Student: The target is a YbaK/aminoacyl-tRNA synthetase-associated domain-containing protein from Streptomyces, with this sequence: MRGHPASEAAKCIVLRVKVDRRTTRHVLAVVPGDRRVDLAAVRALFAARYAGFSDPETAERLARAAPGTVLPFSFDPGLELVADPDVVARPRLYFNAARLDRSLLISGADYERLAKPRIERIAAPAPG
The starting minibinder is: DNDEVVTLDLNEPAKKLMEQFRKAFSLFDKYQKIQMLKKIIKALGKEKPEWRKYFKELEKEVFQ

This is the structural model for those sequences.
Amino acid sequence: MRGHPASEAAKCIVLRVKVDRRTTRHVLAVVPGDRRVDLAAVRALFAARYAGFSDPETAERLARAAPGTVLPFSFDPGLELVADPDVVARPRLYFNAARLDRSLLISGADYERLAKPRIERIAAPAPG
Amino acid sequence: DNDEVVTLDLNEPAKKLMEQFRKAFSLFDKYQKIQMLKKIIKALGKEKPEWRKYFKELEKEVFQ
């Protein structure tokens, strides 16, 4: 009975960021698996009126994935990829692909080379 | 209850990394494979010109 620590997982969450009345952006946020997305930090990053989770239908369309299978790569130009620095700093980074019974293992450095995310402090501190 | 882990290490020699790409690609749908191939070529194409034939092999496999 073994797995990888949650801190080595890439948690991928699609966010809706309403910058102003006319501008809505969608963000694929990548944080360590044991951390939450800091929505206040995301809102501040975009100088936005609102930042929150996208509705499931929009998230699945933009990420091209069912819930729980979202990859830490953007495959849609309308989905902006932002990763916490602690993700790209991991020597071992795990994420699920299109199948829940399989994981891909890559270094944070190699992930950064492939995905080229915007790197911003968007993960809240680990709970307690 | 086995969690299959597919490793991808961009520092491996070409033949080993090609094997890893094929395993990783099995985890993606066709559109994702195409986009990942573009990312791989962009990340590695300049540094590893000897990989050109392997990228062509992956491309053929993806577009079937």
Every structure and every verdict on binding here is computed, and none is measured at the bench. The first mutant carries D3G, in the loop before the binder's first strand, and V6I, on that strand. How does it compare with the start?

Tutor: Computed binding goes up, and this mutant becomes the incumbent. Binder D3 only grazes the target's R2 and D101, whereas G3 forms a backbone-to-backbone hydrogen bond with D101. I6 keeps the strand pairing V6 had with target S103 and L105. Charge may matter here, since glycine removes an acidic side chain from beside the acidic D101. The two replacements arrive together, so neither earns the credit alone.

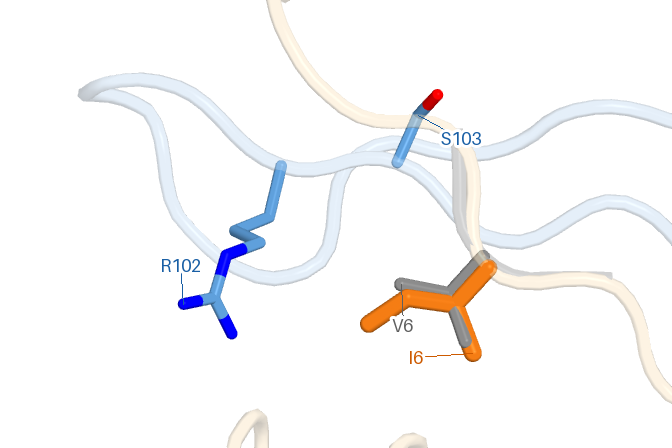
V6I on the binder, with the old side chain in gray, the new one in orange and target residues R102 and S103 in blue. In every panel, a dashed line is a polar contact in that particular model; a bond that most other predictions lack is treated as absent in the text.

Student: Next come L27I on the binder's first helix, and I40M and L44Y on its second. What happens?

Tutor: This one falls far behind the incumbent in the prediction. L27 packs against the target's A97, R102 and L104, while I27 just brushes A97. The other two gain contacts: M40 packs on L114, and Y44 hydrogen-bonds to D110 and rests on R113 and L114. Elsewhere, binder L10 loses its backbone hydrogen bond to D110, which may be part of the cost. The trio can't be separated.

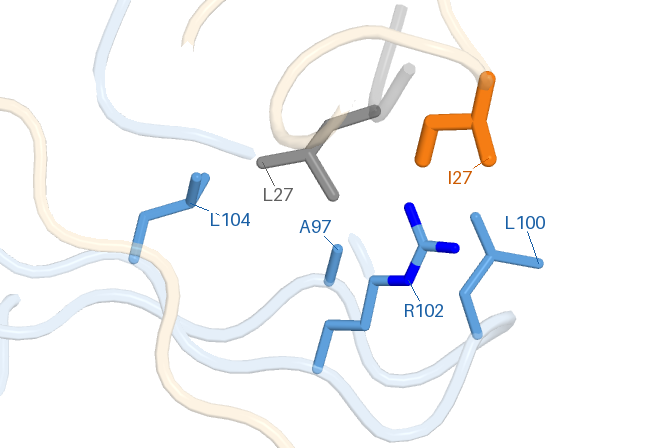
L27I on the binder, near target residues A97, L100, R102 and L104.

Student: Now L8I at the end of the first strand, with D9N and N11D in the loop that follows.

Tutor: That mutant is predicted to be tolerated, level with the incumbent, which stays. I8 keeps its backbone hydrogen bond with target L105 and its packing on I106, but gives up L104. N9 removes a negative charge close to target D110, while D11 brings one back near D110 and forms a salt bridge with R113. Perhaps these charge changes roughly cancel.

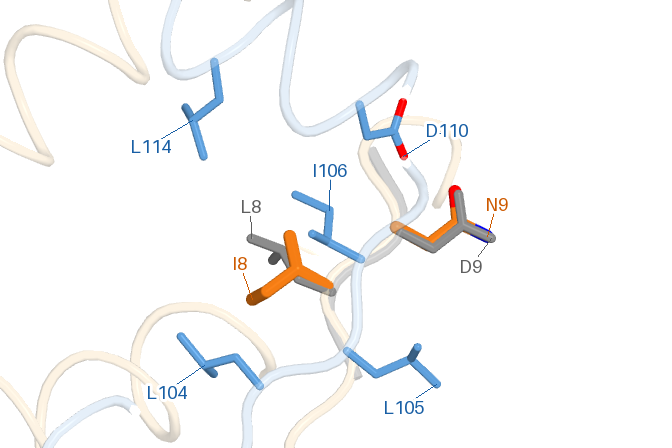
L8I and D9N on the binder, near target residues L104, L105, I106, D110 and L114.

Student: What about V5T on the first strand, A24V on the first helix and K39M on the second?

Tutor: It outperforms the incumbent in silico and takes its place. T5 packs on target S103, where V5 leaned on Y94 and L105. V24, like A24, only skims L104. K39 packs on F73 and its side chain hydrogen-bonds to the backbone of S74; M39 drops that bond and packs on both F73 and F75. An uncharged, greasy side chain plausibly suits those two aromatics better, though the gain belongs to the set.

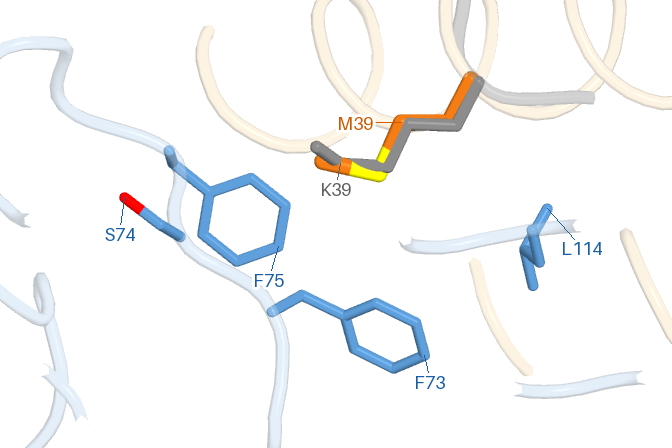
K39M on the binder, near target residues F73, S74, F75 and L114.

Student: Against this new incumbent, try F28L in the loop between the first two helices, Q35K on the second helix and W51F on the third.

Tutor: Computed binding barely moves, so the incumbent stays. F28 packs on target L71 and F75, and L28 keeps only F75. K35 still packs on F75, as Q35 did. Position 51 has no lasting contact with the target in either version. Leucine is probably hydrophobic enough to serve at position 28.

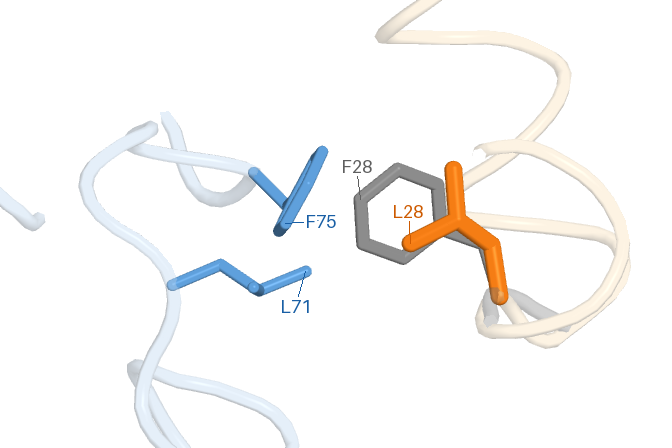
F28L on the binder, near target residues L71 and F75.

Student: L8I and D9N return, this time with I40L on the second helix instead of N11D. Same result?

Tutor: No, this mutant is less likely to bind than the incumbent, by the model. I8 again loses target L104 while keeping L105 and I106, and N9 again removes the charge near D110. L40 packs on L114, which I40 hardly reaches. The contacts don't explain the drop. I40L is a suspect, but so is the absence of N11D, and the earlier test started from a different incumbent.

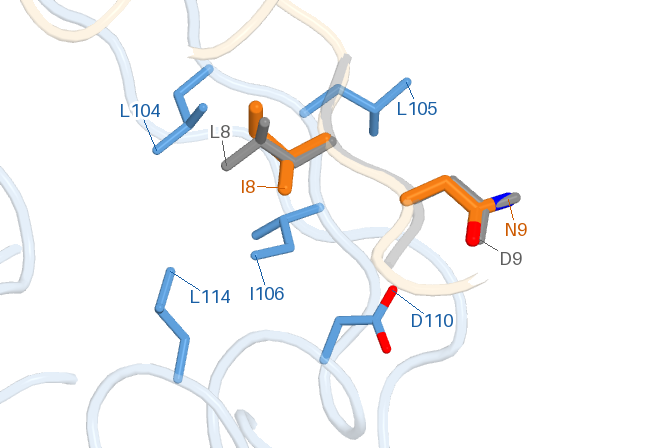
L8I and D9N on the binder, near target residues L104, L105, I106, D110 and L114.

Student: Then L10Y, in the loop after the first strand, with L27I on the first helix and I40D on the second?

Tutor: It is predicted to be strongly damaging. Y10 still packs on target R113 but loses L10's contact with D110, including the backbone hydrogen bond. I27 trades L100 and R102 for L71, F95, A97 and L104. D40 gains packing on L114 and a salt bridge with K116. Meanwhile binder Y31 loses its packing on F75, and M36 its packing on F73. One new salt bridge probably can't repay such losses, but no single replacement can be blamed.

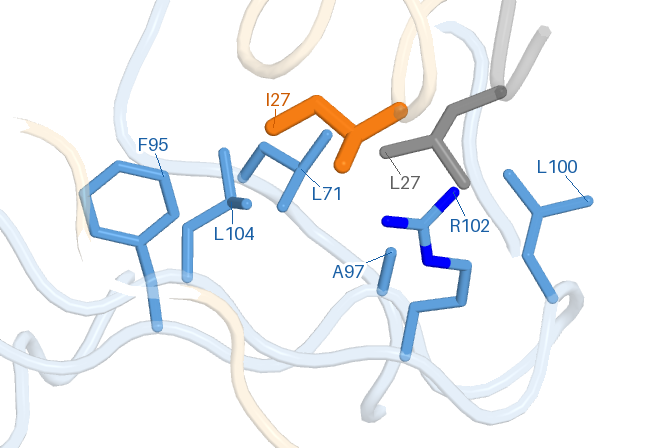
L27I on the binder, near target residues L71, F95, A97, L100, R102 and L104.

Student: E4K on the first strand and E47K on the second helix both reverse a charge. Do they hurt?

Tutor: Not noticeably: the mutant comes out even with the incumbent, which is kept. E4 has a salt bridge with target R102, and K4 merely packs there, though its backbone hydrogen bond with S103 survives. E47 has a salt bridge with R113, and K47 has no stable contact. Putting positive charges near arginines should be unfavorable, so these salt bridges may count for little in the prediction.

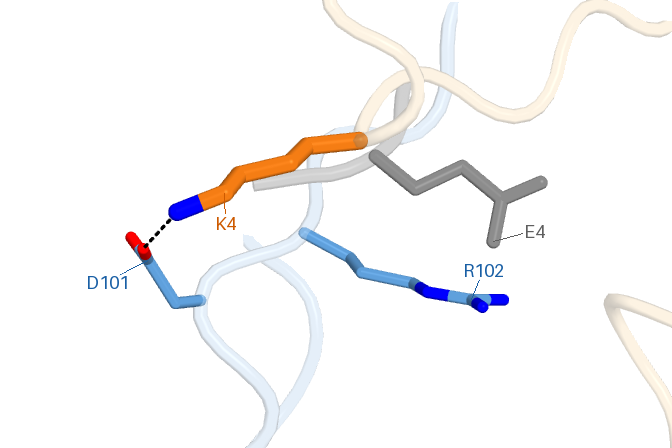
E4K on the binder, near target residues D101 and R102.

Student: How about N2W near the start of the chain, I6R on the first strand and A43V on the second helix?

Tutor: Computed binding goes down sharply. The model finds no arrangement of this complex reliable enough to read contacts from. In the incumbent, N2 grazes target D101, I6 pairs with S103 and L105 and packs on L104, and A43 packs on L114. Arginine's charge is likely a poor match for the greasy L104, but all three changes are entangled.

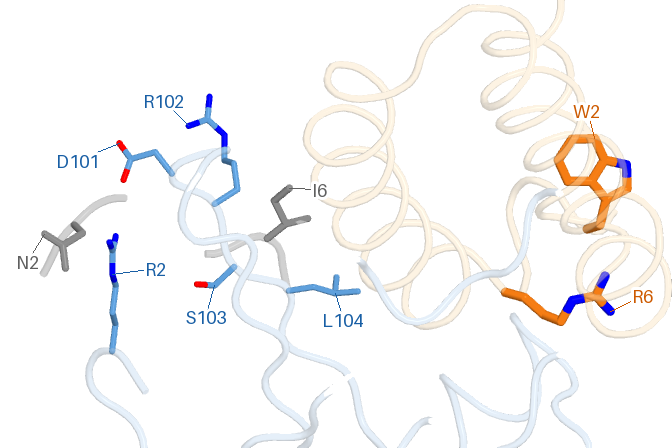
I6R and N2W, laid onto the earlier design's pose, near target residues R2, D101, R102, S103 and L104.

Student: N2V at that same early position, L8F on the first strand and D29E in the loop before the second helix?

Tutor: This mutant underperforms in silico. F8 retains everything L8 had: packing on target L104 and I106, and the backbone hydrogen bond with L105. V2 has no lasting contact. E29 loses D29's salt bridge with R64 despite carrying the same charge, so its extra length may be a poor fit. Binder Y31 also lets go of F75, and the blame remains shared.

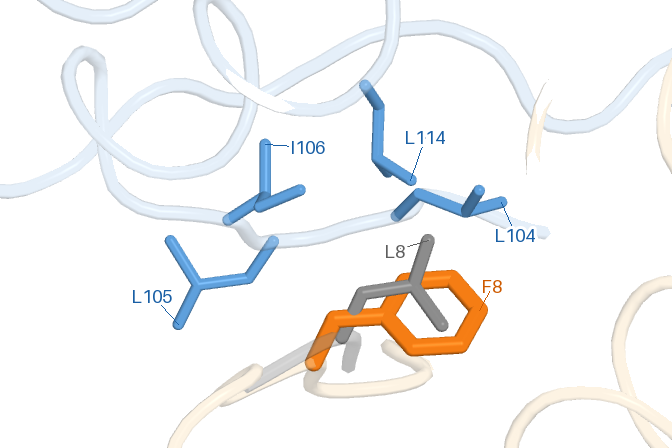
L8F on the binder, near target residues L104, L105, I106 and L114.

Student: Here is a simpler pair, L8I on the strand and F28L in the loop between helices.

Tutor: It draws level with the incumbent, so nothing is carried forward. I8 gives up target L104 but keeps I106 and the backbone bond with L105; L28 gives up L71 but keeps F75. Binder Y31 also loses its packing on F75, and Q32 its side-chain hydrogen bond to the backbone of R64. Both new residues are still hydrophobic, which may be why the pair is tolerated.

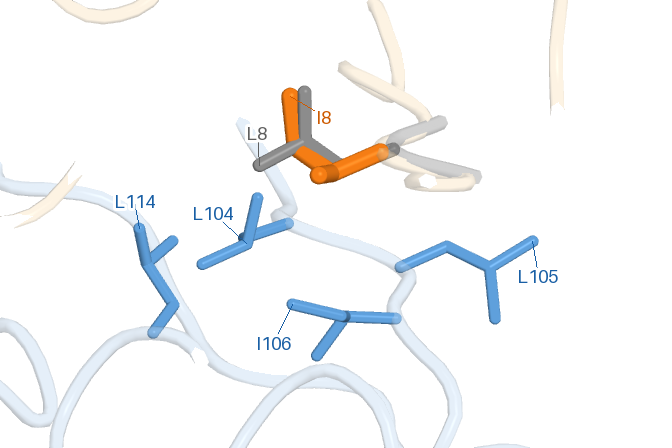
L8I on the binder, near target residues L104, L105, I106 and L114.

Student: And L10K in the loop after the strand, with F28Y between the helices?

Tutor: It comes out far behind in the prediction. K10 keeps the backbone hydrogen bond to target D110 and the packing on D110 and R113, but its positive charge now sits close to that of R113. Y28 still packs on L71 and F75, while binder Y31 loses F75. Repulsion between K10 and R113 is the likeliest reason, although F28Y isn't cleared.

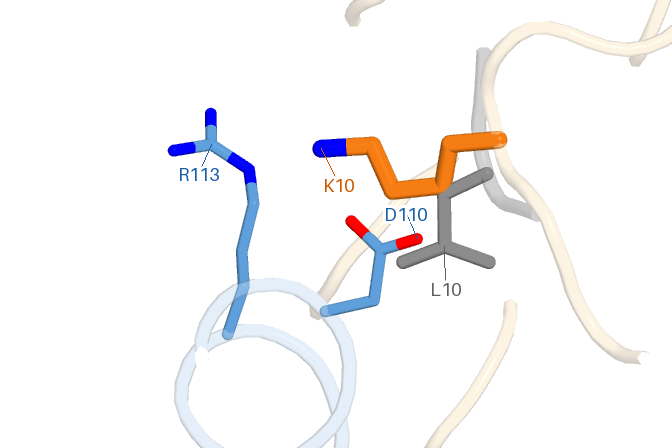
L10K on the binder, near target residues D110 and R113.

Student: I6P on the first strand, plus Q32V on the second helix?

Tutor: The model rates it much less likely to bind, and it offers no placement worth trusting. I6 normally pairs with target S103 and L105 through its backbone, and proline is a poor fit for a paired strand. Q32's side chain hydrogen-bonds to the backbone of R64, which nonpolar valine can't do. Either change could contribute.

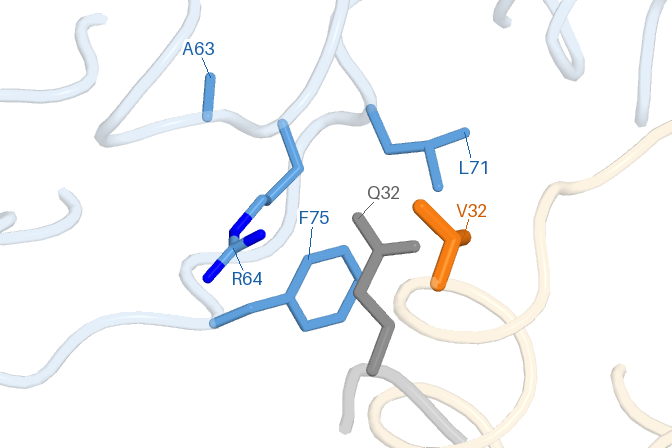
Q32V on the binder, near target residues A63, R64, L71 and F75.

Student: T5V and I6V restore the starting residues on the first strand, and E47D shortens an acid on the second helix. Does that matter?

Tutor: Yes, the combination is predicted to be damaging. V5 returns to target Y94 and L105 and leaves S103. V6 keeps its strand pairing and L104, and adds R102. D47 loses the salt bridge with R113, perhaps because its side chain is shorter. The result agrees with the earlier gains at 5 and 6 without proving either one.

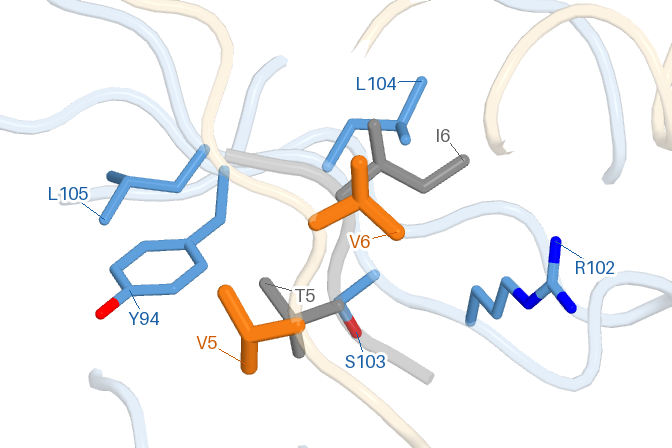
I6V and T5V on the binder, near target residues Y94, R102, S103, L104 and L105.

Student: What do I6L and L8Q on the strand do, with A43E on the second helix?

Tutor: Computed binding drops a long way, and the predicted complex is too uncertain to show which contacts survive. The incumbent has I6 on target L104, L8 on L104 and I106, and A43 on L114. Polar glutamine and charged glutamate are probably unwelcome beside those greasy residues. I6L is milder, but it can't be judged here.

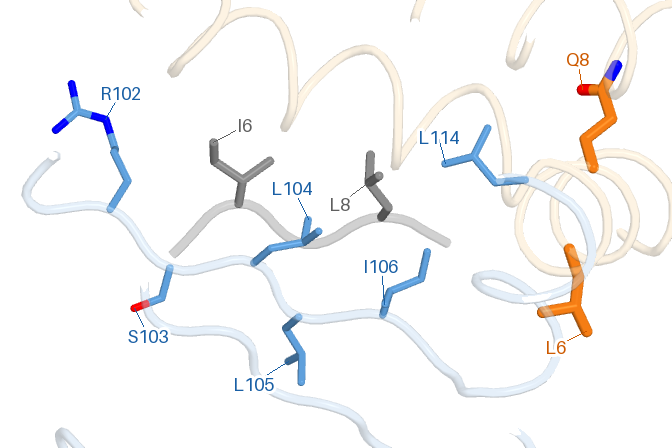
L8Q and I6L, laid onto the earlier design's pose, near target residues R102, S103, L104, L105, I106 and L114.

Student: D29G in the loop, then Y31A and M36H on the second helix?

Tutor: The incumbent stays far ahead. Y31 packs on target R64 and F75 and its side chain hydrogen-bonds to the backbone of F75; A31 touches nothing steadily. G29 loses the salt bridge with R64, and H36 holds F75 but leaves F73 and L114. Losing tyrosine's large aromatic ring is probably costly, though three contacting residues change at once.

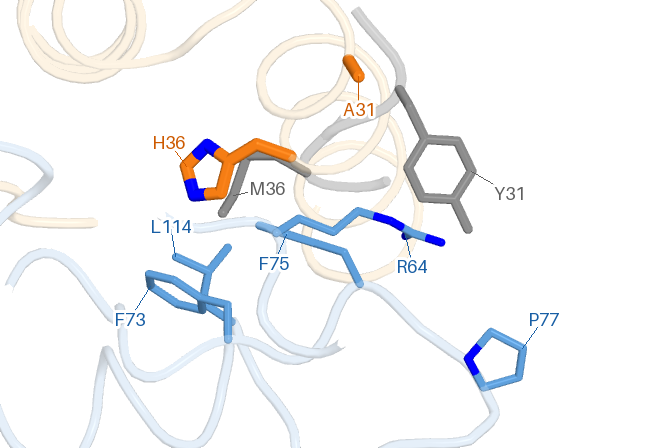
M36H and Y31A on the binder, near target residues R64, F73, F75, P77 and L114.

Student: N2Y near the start, with L8N on the strand?

Tutor: This mutant is predicted to be severely damaging, again without a dependable view of the interface. N2 has only a glancing contact with target D101, but L8 packs on L104 and I106. Small, polar asparagine is likely a bad substitute there, though N2Y could also contribute.

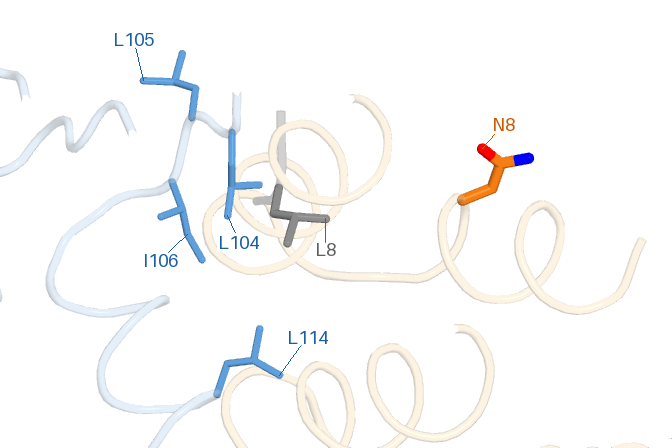
L8N, laid onto the earlier design's pose, near target residues L104, L105, I106 and L114.

Student: Last, I40V and E47W, both on the second helix.

Tutor: The mutant falls behind the incumbent in silico. V40 gains packing on target L114, but W47 finds no lasting contact and loses E47's salt bridge with R113. Binder I6 and L8 also lose their packing on L104. Neutral tryptophan can't replace the charge pairing, which may contribute.

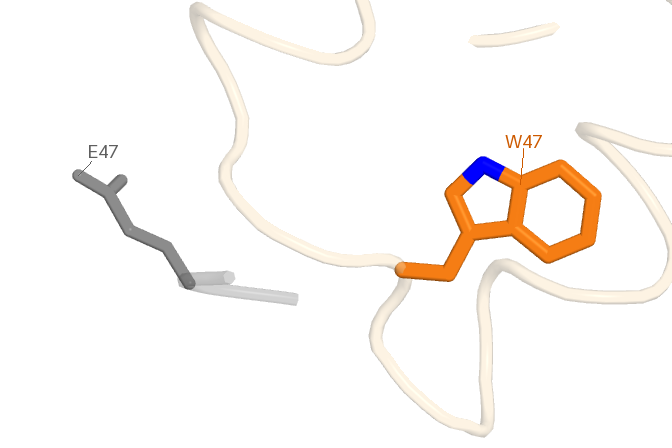
E47W, with the old binder laid onto the new pose and no target residue close enough to be drawn.

Student: So which design finishes best?

Tutor: The one carrying D3G, V5T, V6I, A24V and K39M, predicted to be far better than the start: DNGETITLDLNEPAKKLMEQFRKVFSLFDKYQKIQMLKMIIKALGKEKPEWRKYFKELEKEVFQ

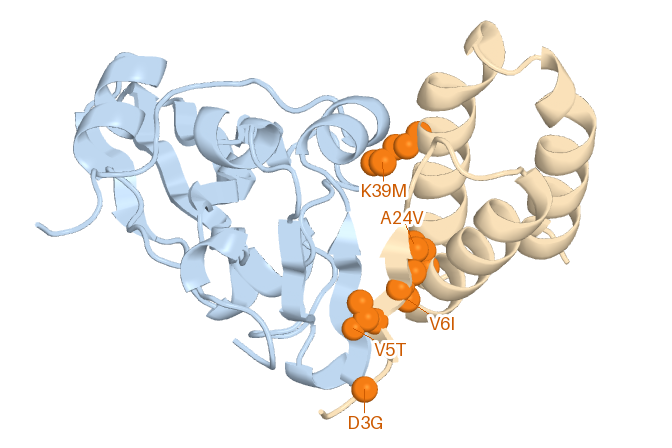
The whole final complex, with the target in pale blue, the binder in pale orange and the side chains that differ from the start as orange spheres.

Student: What does this target want from a binder?

Tutor: The predictions favor a first strand that pairs with target S103 and L105, with hydrophobic side chains at 6 and 8 facing L104 and I106. Isoleucine is the best supported choice at 6. At 8, leucine and isoleucine both serve, while the sets with polar residues there fare badly. Near D101, glycine at 3 looks better than another acid.

On the second helix, they favor Y31, M36 and M39 against F73 and F75, with Q32 reaching the backbone of R64. Position 28 accepts phenylalanine or leucine. L10 and L27 are best left alone, since every set that changes them does far worse, and a positive charge at 10 sits badly beside R113. A small residue at 43 suits L114. D29 pairs with R64 and seems worth keeping.

Two cautions remain. The salt bridges of E4 and E47 look dispensable when both become lysine, yet other sets that change E47 lose ground. And every replacement at I40 gains contact with L114 but sits in a losing set, so more contact doesn't guarantee better predicted binding.